# A nanobody against sigma-70 region 2, substitution by substitution

The surface this nanobody covers is mostly helical, with leucines and a phenylalanine lying among polar and positively charged side chains. It belongs to sigma-70 region 2 from Micromonosporaceae. Every structure and effect described here comes from computer prediction, not measurement.

Target: MRADAEREYVEYARAGVPRLQRLAYTLCGDAHRASDLVQNTLVKLYTRWHRIRTVEHLDAYVRKMLLRQFLIEQRNPCARIRLSREVSNGG

Starting nanobody: QVQLVESGGGLVQPGGRLRLSCAASGFTEDIEIVQWYRQSPGTERELVAAIFNEGDLEDYGDSVKGRFTISRDNAKTTVYLEMNSLKPEDTATYYCSAKAAGRRYWGRGTQVTVSS

Modelled complex:
Amino acid sequence: MRADAEREYVEYARAGVPRLQRLAYTLCGDAHRASDLVQNTLVKLYTRWHRIRTVEHLDAYVRKMLLRQFLIEQRNPCARIRLSREVSNGG
Amino acid sequence: QVQLVESGGGLVQPGGRLRLSCAASGFTEDIEIVQWYRQSPGTERELVAAIFNEGDLEDYGDSVKGRFTISRDNAKTTVYLEMNSLKPEDTATYYCSAKAAGRRYWGRGTQVTVSS
Repeated sequence: MRADAEREYVEYARAGVPRLQRLAYTLCGDAHRASDLVQNTLVKLYTRWHRIRTVEHLDAYVRKMLLRQFLIEQRNPCARIRLSREVSNGG
Repeated sequence: QVQLVESGGGLVQPGGRLRLSCAASGFTEDIEIVQWYRQSPGTERELVAAIFNEGDLEDYGDSVKGRFTISRDNAKTTVYLEMNSLKPEDTATYYCSAKAAGRRYWGRGTQVTVSS
């Protein structure tokens, strides 16, 4: 199963990267952090591909992996972002 | 002018329920994600729930999973947080946050107090 499963992963990831990258950019607001988020998500997807490739709603599952990865970053107690003052309303 | 306006907070008994609303106005770009955060005095703020602009992709913090539901109206101008089975530890200021075109916006927050 290794060659067929790996081919399936590569095709899925290649088709999905542009969408994941756009989503990650919206979440992170920074191209480098967005790329890291996508990379971390894809690594987890690869290492778990045997289990994940058979889930009923694959696209939804993978989006949740990315969102959950982002949520992990948001919970980091070392984060120093002052979220209450990052953006004004422009007035 | 971009605004996020929260409403629906208040005082409720343990086991009760509340529905928070976040009304968005003035956005010229599509809102990609809306998130609810909460913060209690003396703590770091925590992510409570998130919903993407597609309307049906959502996630929740571990402490609220199964009790809270995030949703969006068909016009995508109002996001809701339905809070059920409320506990004293849910007491916090709840903030709506939206991201559009790589920029994050915040509401002023609404207080939720669950008194034992």

Residues are numbered sequentially along each chain, not by an antibody scheme. Each step makes substitutions in the template, the best binder so far, and is judged against it. CDR1, CDR2 and CDR3 are the binder's variable loops.

## Step 1: F52L

Problem: The starting binder has no reliable placement on the target, so its CDR2 residue F52 has no known partners. Should we expect F52L to change binding?

Solution: Predicted binding stays about the same. The smaller side chain leaves the placement uncertain, and the template stands.

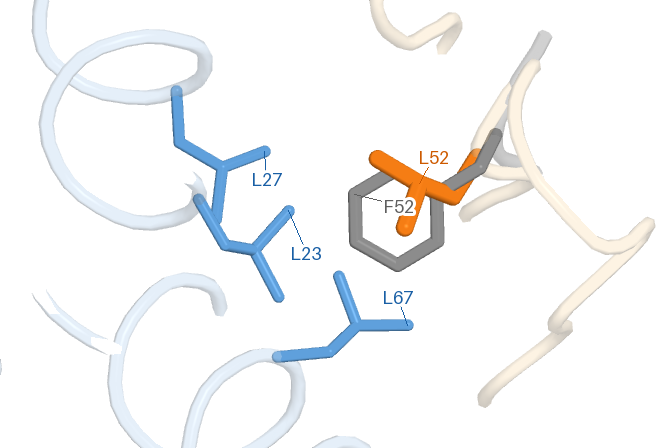
F52L near target L23, L27 and L67, old binder overlaid on the new pose, with old side chains gray, new ones orange and target residues blue. Throughout, dashed lines are the polar contacts of just the one model drawn; the description keeps to bonds found in a majority of the models.

## Step 2: F52L/N53L/E58T

Problem: These substitutions make CDR2 less polar, at positions without established contacts. What is the verdict?

Solution: Roughly neutral, as modelled. No dependable pose emerges, and nothing is carried forward.

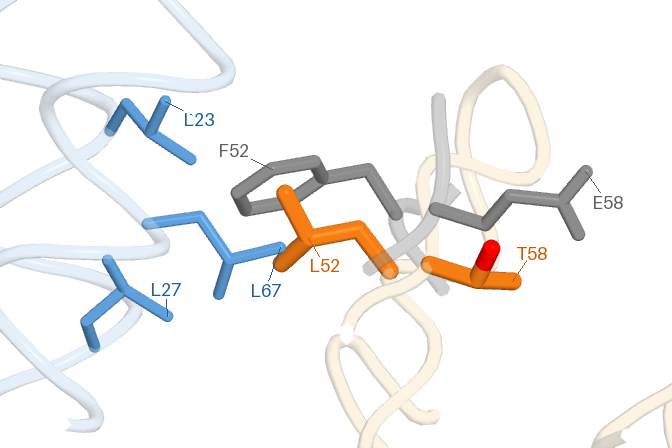
F52L and E58T with target L23, L27 and L67.

## Step 3: I33Y/E54Y/D59E/Y105H

Problem: With the binder still unplaced, two tyrosines arrive, another leaves and an acidic side chain lengthens. Does it bind better?

Solution: No, predicted binding is worse, and the set is dropped. There are no trustworthy contacts to explain why.

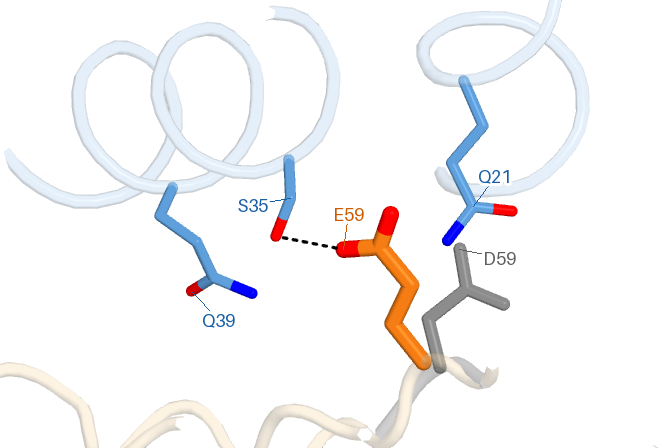
D59E with target Q21, S35 and Q39, old binder overlaid on the new pose.

## Step 4: A50V/L57S/D59S

Problem: In CDR2, A50 grows while L57 and D59 become serines; none has known partners. Is this harmful or helpful?

Solution: Harmful, in the prediction. The pose remains unresolved, as does the cause, and the template stays.

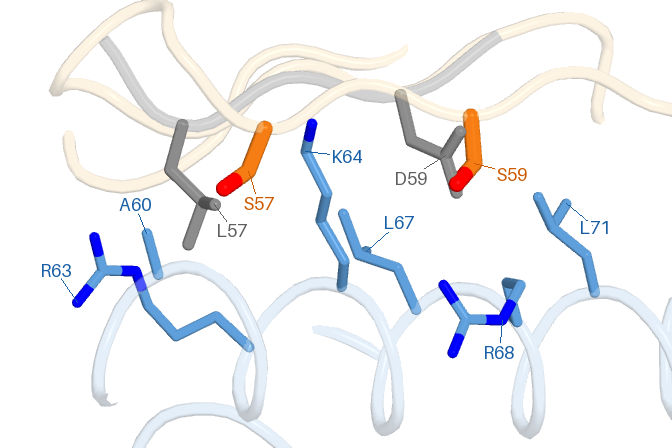
L57S and D59S with target A60, R63, K64, L67, R68 and L71.

## Step 5: F52A/E58Q/G102A

Problem: The unplaced binder loses a ring and a charge in CDR2 and gains a methyl group in CDR3. Predict the effect on complex formation.

Solution: It is predicted to be largely unaffected, so the template is unchanged. With neither version docked convincingly, this says little about what these positions tolerate.

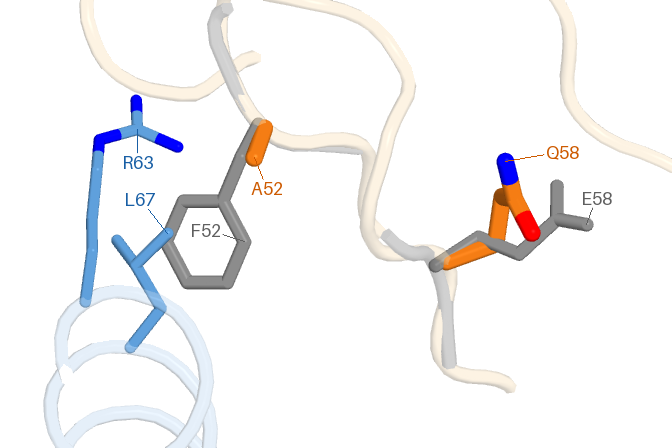
F52A and E58Q with target R63 and L67, old binder overlaid on the new pose.

## Step 6: F52Y

Problem: Binder F52, still without defined contacts, gains a hydroxyl. Is binding lower or higher?

Solution: Predicted binding is lower, and F52 stays. Leucine was neutral here, so the added size or polarity may be unwelcome, but no reliable structure confirms it.

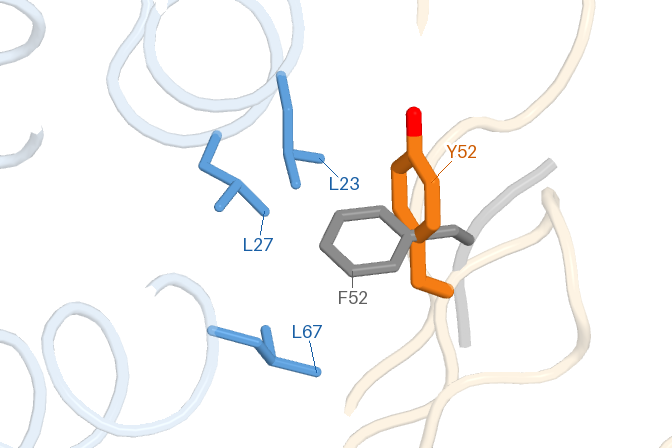
F52Y with target L23, L27 and L67.

## Step 7: E32A/E58T/K99V

Problem: One charged residue in each CDR, none with an established partner, becomes smaller and uncharged. Should we expect binding to change?

Solution: Yes, predicted binding improves greatly, and this becomes the template. A credible pose appears, with binder A32 against target T26 and binder V99 against target L27, while binder T58 finds no lasting partner. Small nonpolar groups probably suit this patch because charges are costly to bury, though no substitution is tested alone.

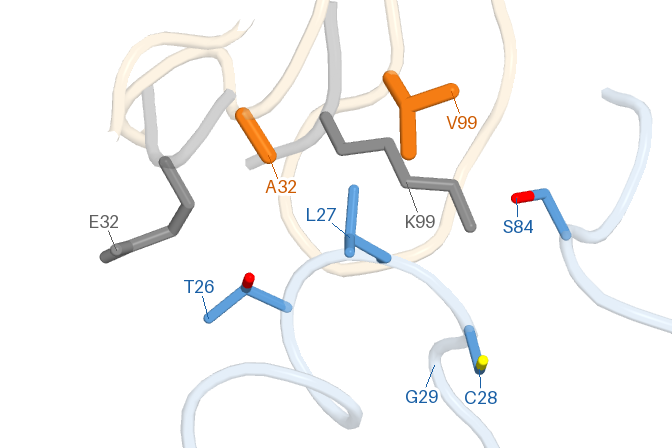
K99V and E32A with target T26, L27, C28 and G29.

## Step 8: F52L/L57I/A101Q/R104Q

Problem: Binder F52 rests on target L27, L67, F70 and L71, and binder L57 on target K64, L67 and R68. Binder A101 grazes target T26 and G29, while binder R104 hydrogen-bonds to target Q74 and lies along target residues 85 to 87. What is the verdict?

Solution: Beneficial, as modelled, and all four enter the template. The pose shifts: binder L52 meets target L23 and L27, binder I57 meets target A60 and K64, and binder Q101 forms a backbone-to-backbone hydrogen bond with target T26. Binder Q104 only brushes target Q74.

Elsewhere, binder L47, E54 and T58 gain contacts with target L71, R63 and K64, respectively, while binder E54 leaves target L67 and binder W106 leaves target E86. Better seating on the helices may outweigh the losses, but the credit is shared.

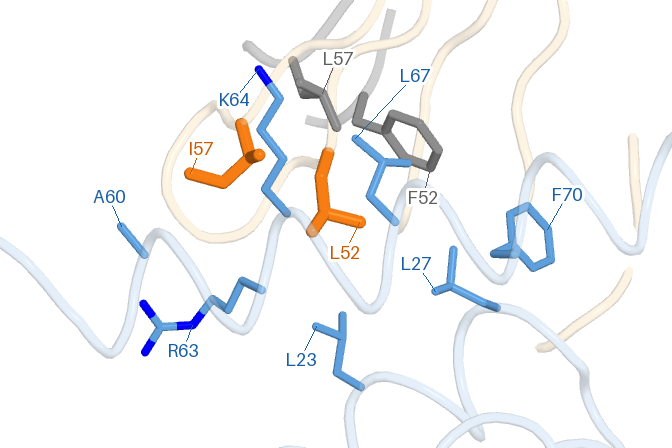
F52L and L57I with target L23, L27, A60, K64, L67 and F70.

## Step 9: T58I/Q101T/G102F/Y105I

Problem: The backbone of binder T58 hydrogen-bonds to target K64, and those of binder Q101 and G102 to target T26. Binder Y105 has no regular partner. Do these substitutions improve binding?

Solution: No, predicted binding is far worse, and the template stays. The binder loses its defined placement. Backbone bonds depend on local shape, which bulky or branched replacements may distort.

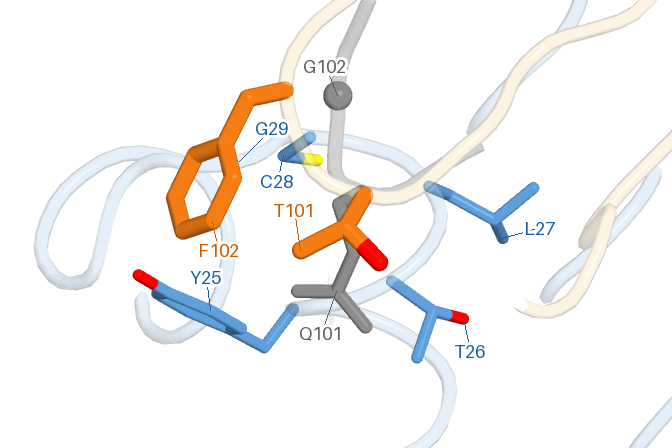
G102F and Q101T with target Y25 through G29, the variant overlaid on the earlier pose.

## Step 10: A50Y

Problem: Binder A50 sits against target L71. Is a tyrosine here harmful or helpful?

Solution: Very harmful, in the prediction, so A50 stays. Binder Y50 touches target L67 as well as L71, and binder I57 and Q104 gain contacts. However, binder I33, L52 and E54 lose target F70, L27 and R63, respectively. The ring probably overfills the space and displaces its neighbors.

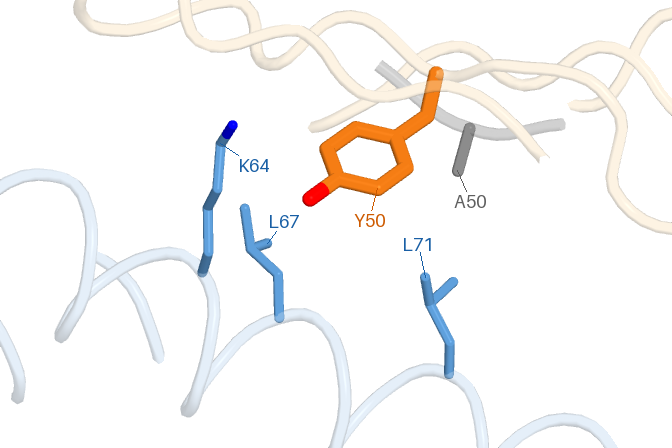
A50Y with target K64, L67 and L71.

## Step 11: I33P/G102P/Y105G

Problem: Binder I33 lies against target L27 and F70, binder G102 bonds to the target T26 backbone, and binder Y105 has no stable contact. Predict the effect on complex formation.

Solution: It is predicted to be strongly disfavored, and the set is discarded. In a shifted pose, binder P33 touches target T26 instead, binder P102 only skims target Y25, and binder Q35 loses its hydrogen bond to target Q74. Proline restricts the backbone and has no amide hydrogen to donate, which may unsettle both loops.

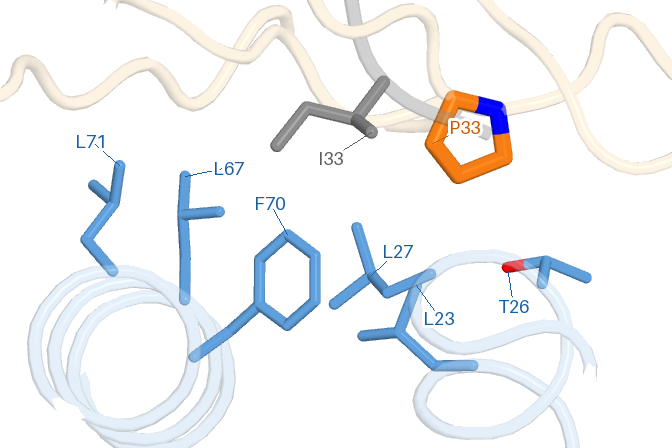
I33P with target T26, L27, L67 and F70.

## Step 12: Q35R/L52G/D59T/Y105L

Problem: Binder Q35 hydrogen-bonds to target Q74, binder L52 covers target L23 and L27, and binder D59 forms a salt bridge with target R68. Binder Y105 has no steady partner. Is binding lower or higher afterward?

Solution: Predicted binding is much lower, with no dependable pose, so the template stands. Removing a leucine and an acid while adding an arginine plausibly suits this greasy, positively charged surface poorly.

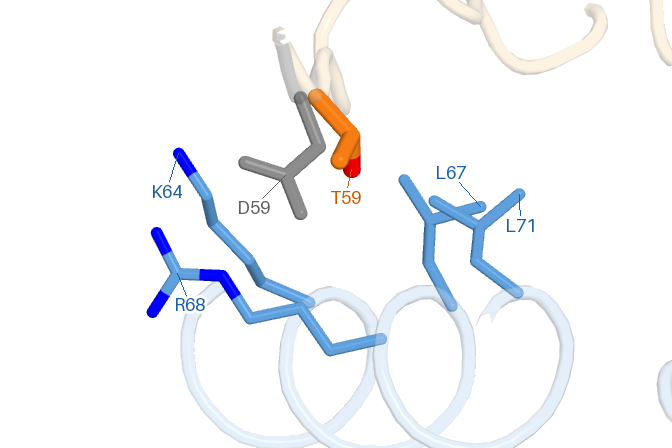
D59T with target K64, L67, R68 and L71, the variant overlaid on the earlier pose.

## Step 13: I57D/Q104V/Y105Q

Problem: Binder I57 leans on target A60 and K64, binder Q104 grazes target Q74, and binder Y105 makes no lasting contact. Should we expect binding to change?

Solution: Yes, predicted binding falls sharply, and nothing is kept. Binder D57 forms a salt bridge with target R63, and binder V104 brushes target L83. Meanwhile binder E54 loses target R63, and binder G102 loses its bond to target T26. The new charge pair apparently cannot repay the lost packing and backbone bond.

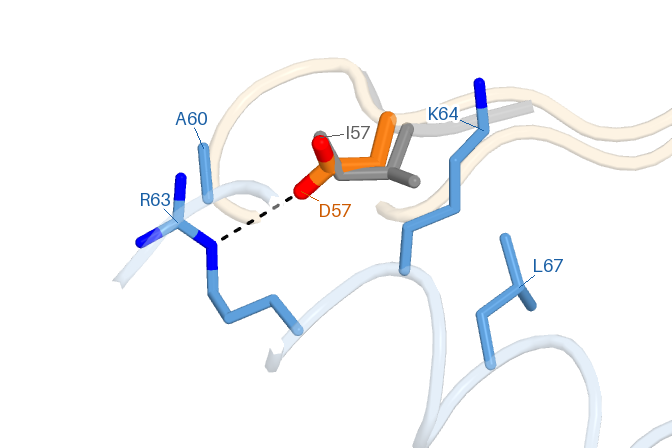
I57D with target A60, R63, K64 and L67.

## Step 14: I33P/Q35L/E54T

Problem: Binder I33 contacts target L27 and F70, binder Q35 bonds to target Q74, and binder E54 rests on target R63. What is the verdict?

Solution: Strongly detrimental, as modelled; the template stays. Binder P33 keeps only target L27, binder L35 moves to target L71, and binder T54 has no consistent partner. Binder Y37 also loses its hydrogen bond to target Q74, and binder A50 and L52 lose packing. These losses seem to outweigh gains such as a salt bridge from binder D56 to target R63.

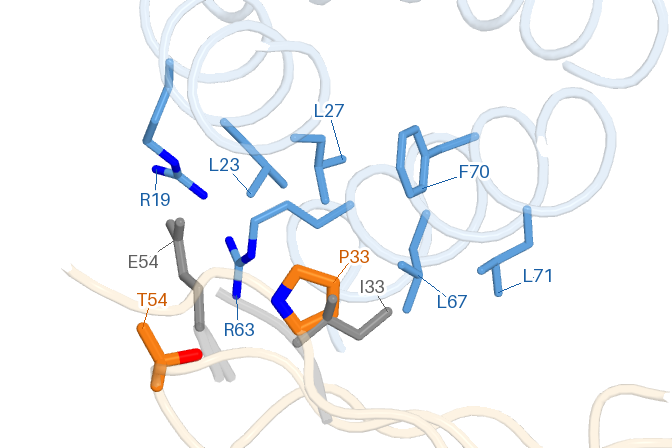
I33P and E54T with target R19, L27, R63 and F70.

## Step 15: Q35S/E54V/D59Q/A100H

Problem: Binder Q35, E54 and D59 engage target Q74, R63 and R68, respectively, and binder A100 just reaches target T26. Do these substitutions improve binding?

Solution: No, predicted binding is far worse, and they are dropped. The placement becomes uncertain. Serine may be too short to reach target Q74, and two acids facing arginines are gone, though the causes cannot be separated.

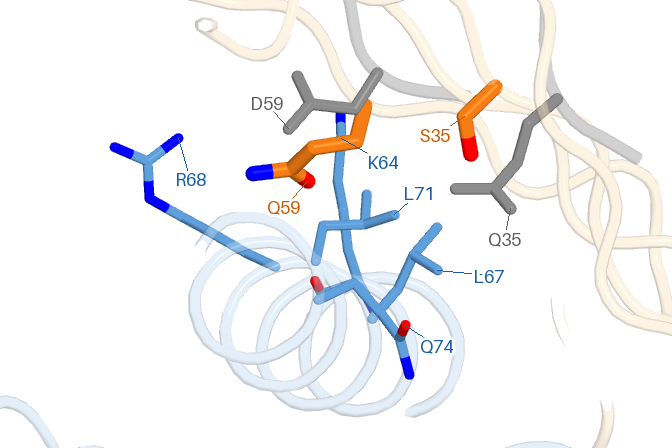
D59Q and Q35S with target K64, R68, L71 and Q74.

## Step 16: I33L

Problem: Binder I33 nestles against target L27 and F70. Is its isomer, leucine, harmful or helpful?

Solution: Helpful, in the prediction, and L33 joins the template. It keeps both partners and adds target L67, although binder A32 loses target L27. Leucine branches farther from the backbone, which likely fits this hydrophobic cluster better.

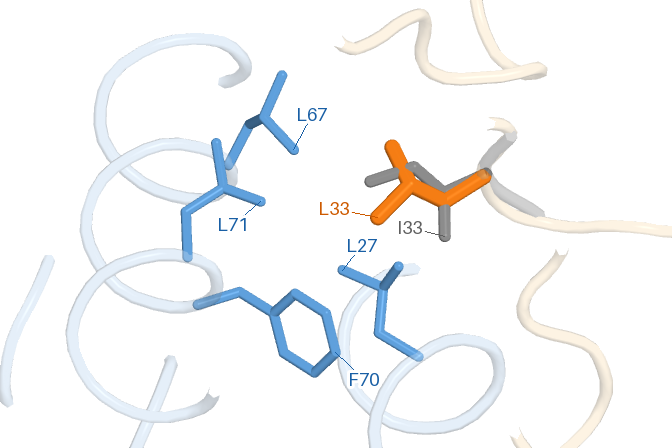
I33L with target L27, L67, F70 and L71.

## Step 17: Q35Y/D59Q/G102L/Q104T

Problem: Binder Q35 bonds to target Q74, which binder Q104 grazes. Binder D59 touches target K64 and pairs with target R68, and binder G102 bonds to target T26. Predict the effect on complex formation.

Solution: It is predicted to be strongly disfavored, so the template holds. The pose shifts, putting binder Y35 on target L71 and binder L102 on target Y25 and G29. Binder Q59 bonds to the target K64 backbone and spreads across the helix. This packing probably cannot replace the salt bridge, the G102 backbone bond and the binder's hydrogen bonds to target Q74.

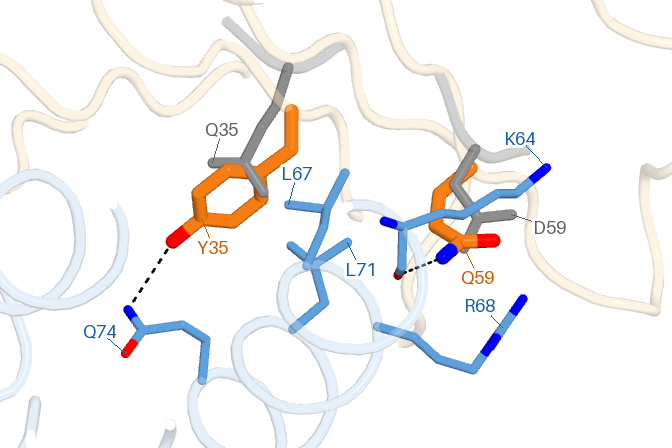
D59Q and Q35Y with target K64, L67, R68, L71 and Q74.

## Step 18: L52E/Q101H/G102D/Q104E

Problem: Binder L52 covers target L23 and L27, binder Q101 and G102 hold the target T26 backbone, and binder Q104 brushes target Q74. Is binding lower or higher afterward?

Solution: Predicted binding is much lower, with no reliable pose, and the set is discarded. Although the target carries positive charges, these acids probably land in the wrong places, beside leucines and a backbone contact.

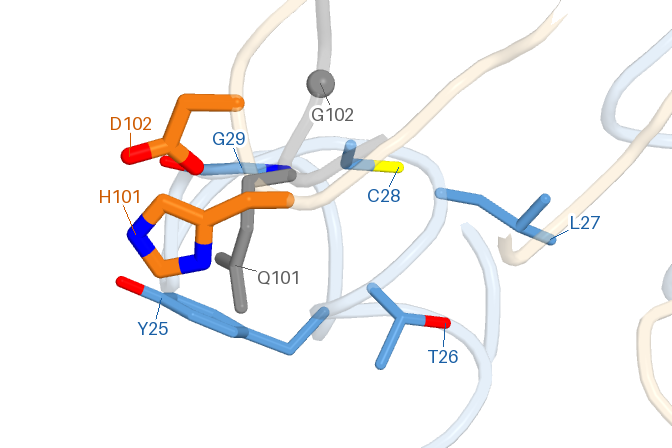
G102D and Q101H with target Y25 through G29, the variant overlaid on the earlier pose.

## What this target wants

The best design comes from step 16 and carries E32A/I33L/F52L/L57I/E58T/K99V/A101Q/R104Q. Its modelled interface is well defined, and its predicted binding is far better than at the start.

Final nanobody: QVQLVESGGGLVQPGGRLRLSCAASGFTEDIALVQWYRQSPGTERELVAAILNEGDITDYGDSVKGRFTISRDNAKTTVYLEMNSLKPEDTATYYCSAVAQGRQYWGRGTQVTVSS

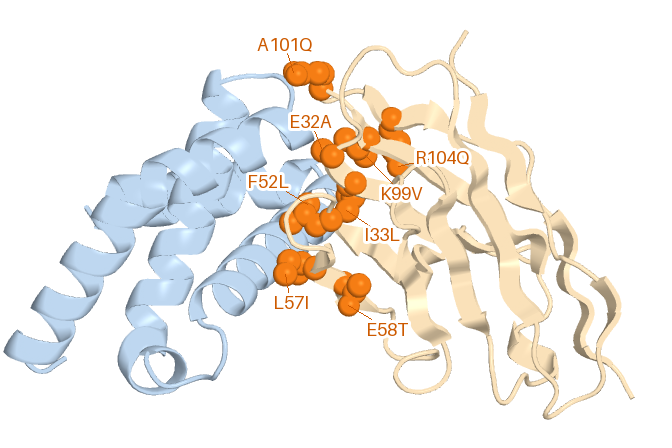
The whole final complex, target pale blue and binder pale orange, with side chains that differ from the start as orange spheres.

The predictions favor small or medium aliphatic side chains at the center. Binder L33, L52 and V99 converge on target L27, with L33 also reaching target L67 and F70. Binder L47 and A50 cover target L71, binder A32 meets target T26, and binder I57 rests on target A60 and K64.

Around this core, they favor well-placed polar groups. Binder Q35 and Y37 hydrogen-bond to target Q74, and binder E54 and D59 form salt bridges with target R19 and R68, respectively. Backbone bonds join binder T58 to target K64, and binder Q101 and G102 to target T26. Binder K65 lies near the like-charged target R68, a possible liability left untested.

The clearest single lessons are to prefer leucine over isoleucine at binder position 33 and to avoid a bulky ring at 50. Evidence from combined substitutions also argues against proline at 33, charges on the hydrophobic patch, and replacing binder Q35, D59 or G102. New contacts are a poor trade, in these predictions, when they displace the existing core and its polar anchors.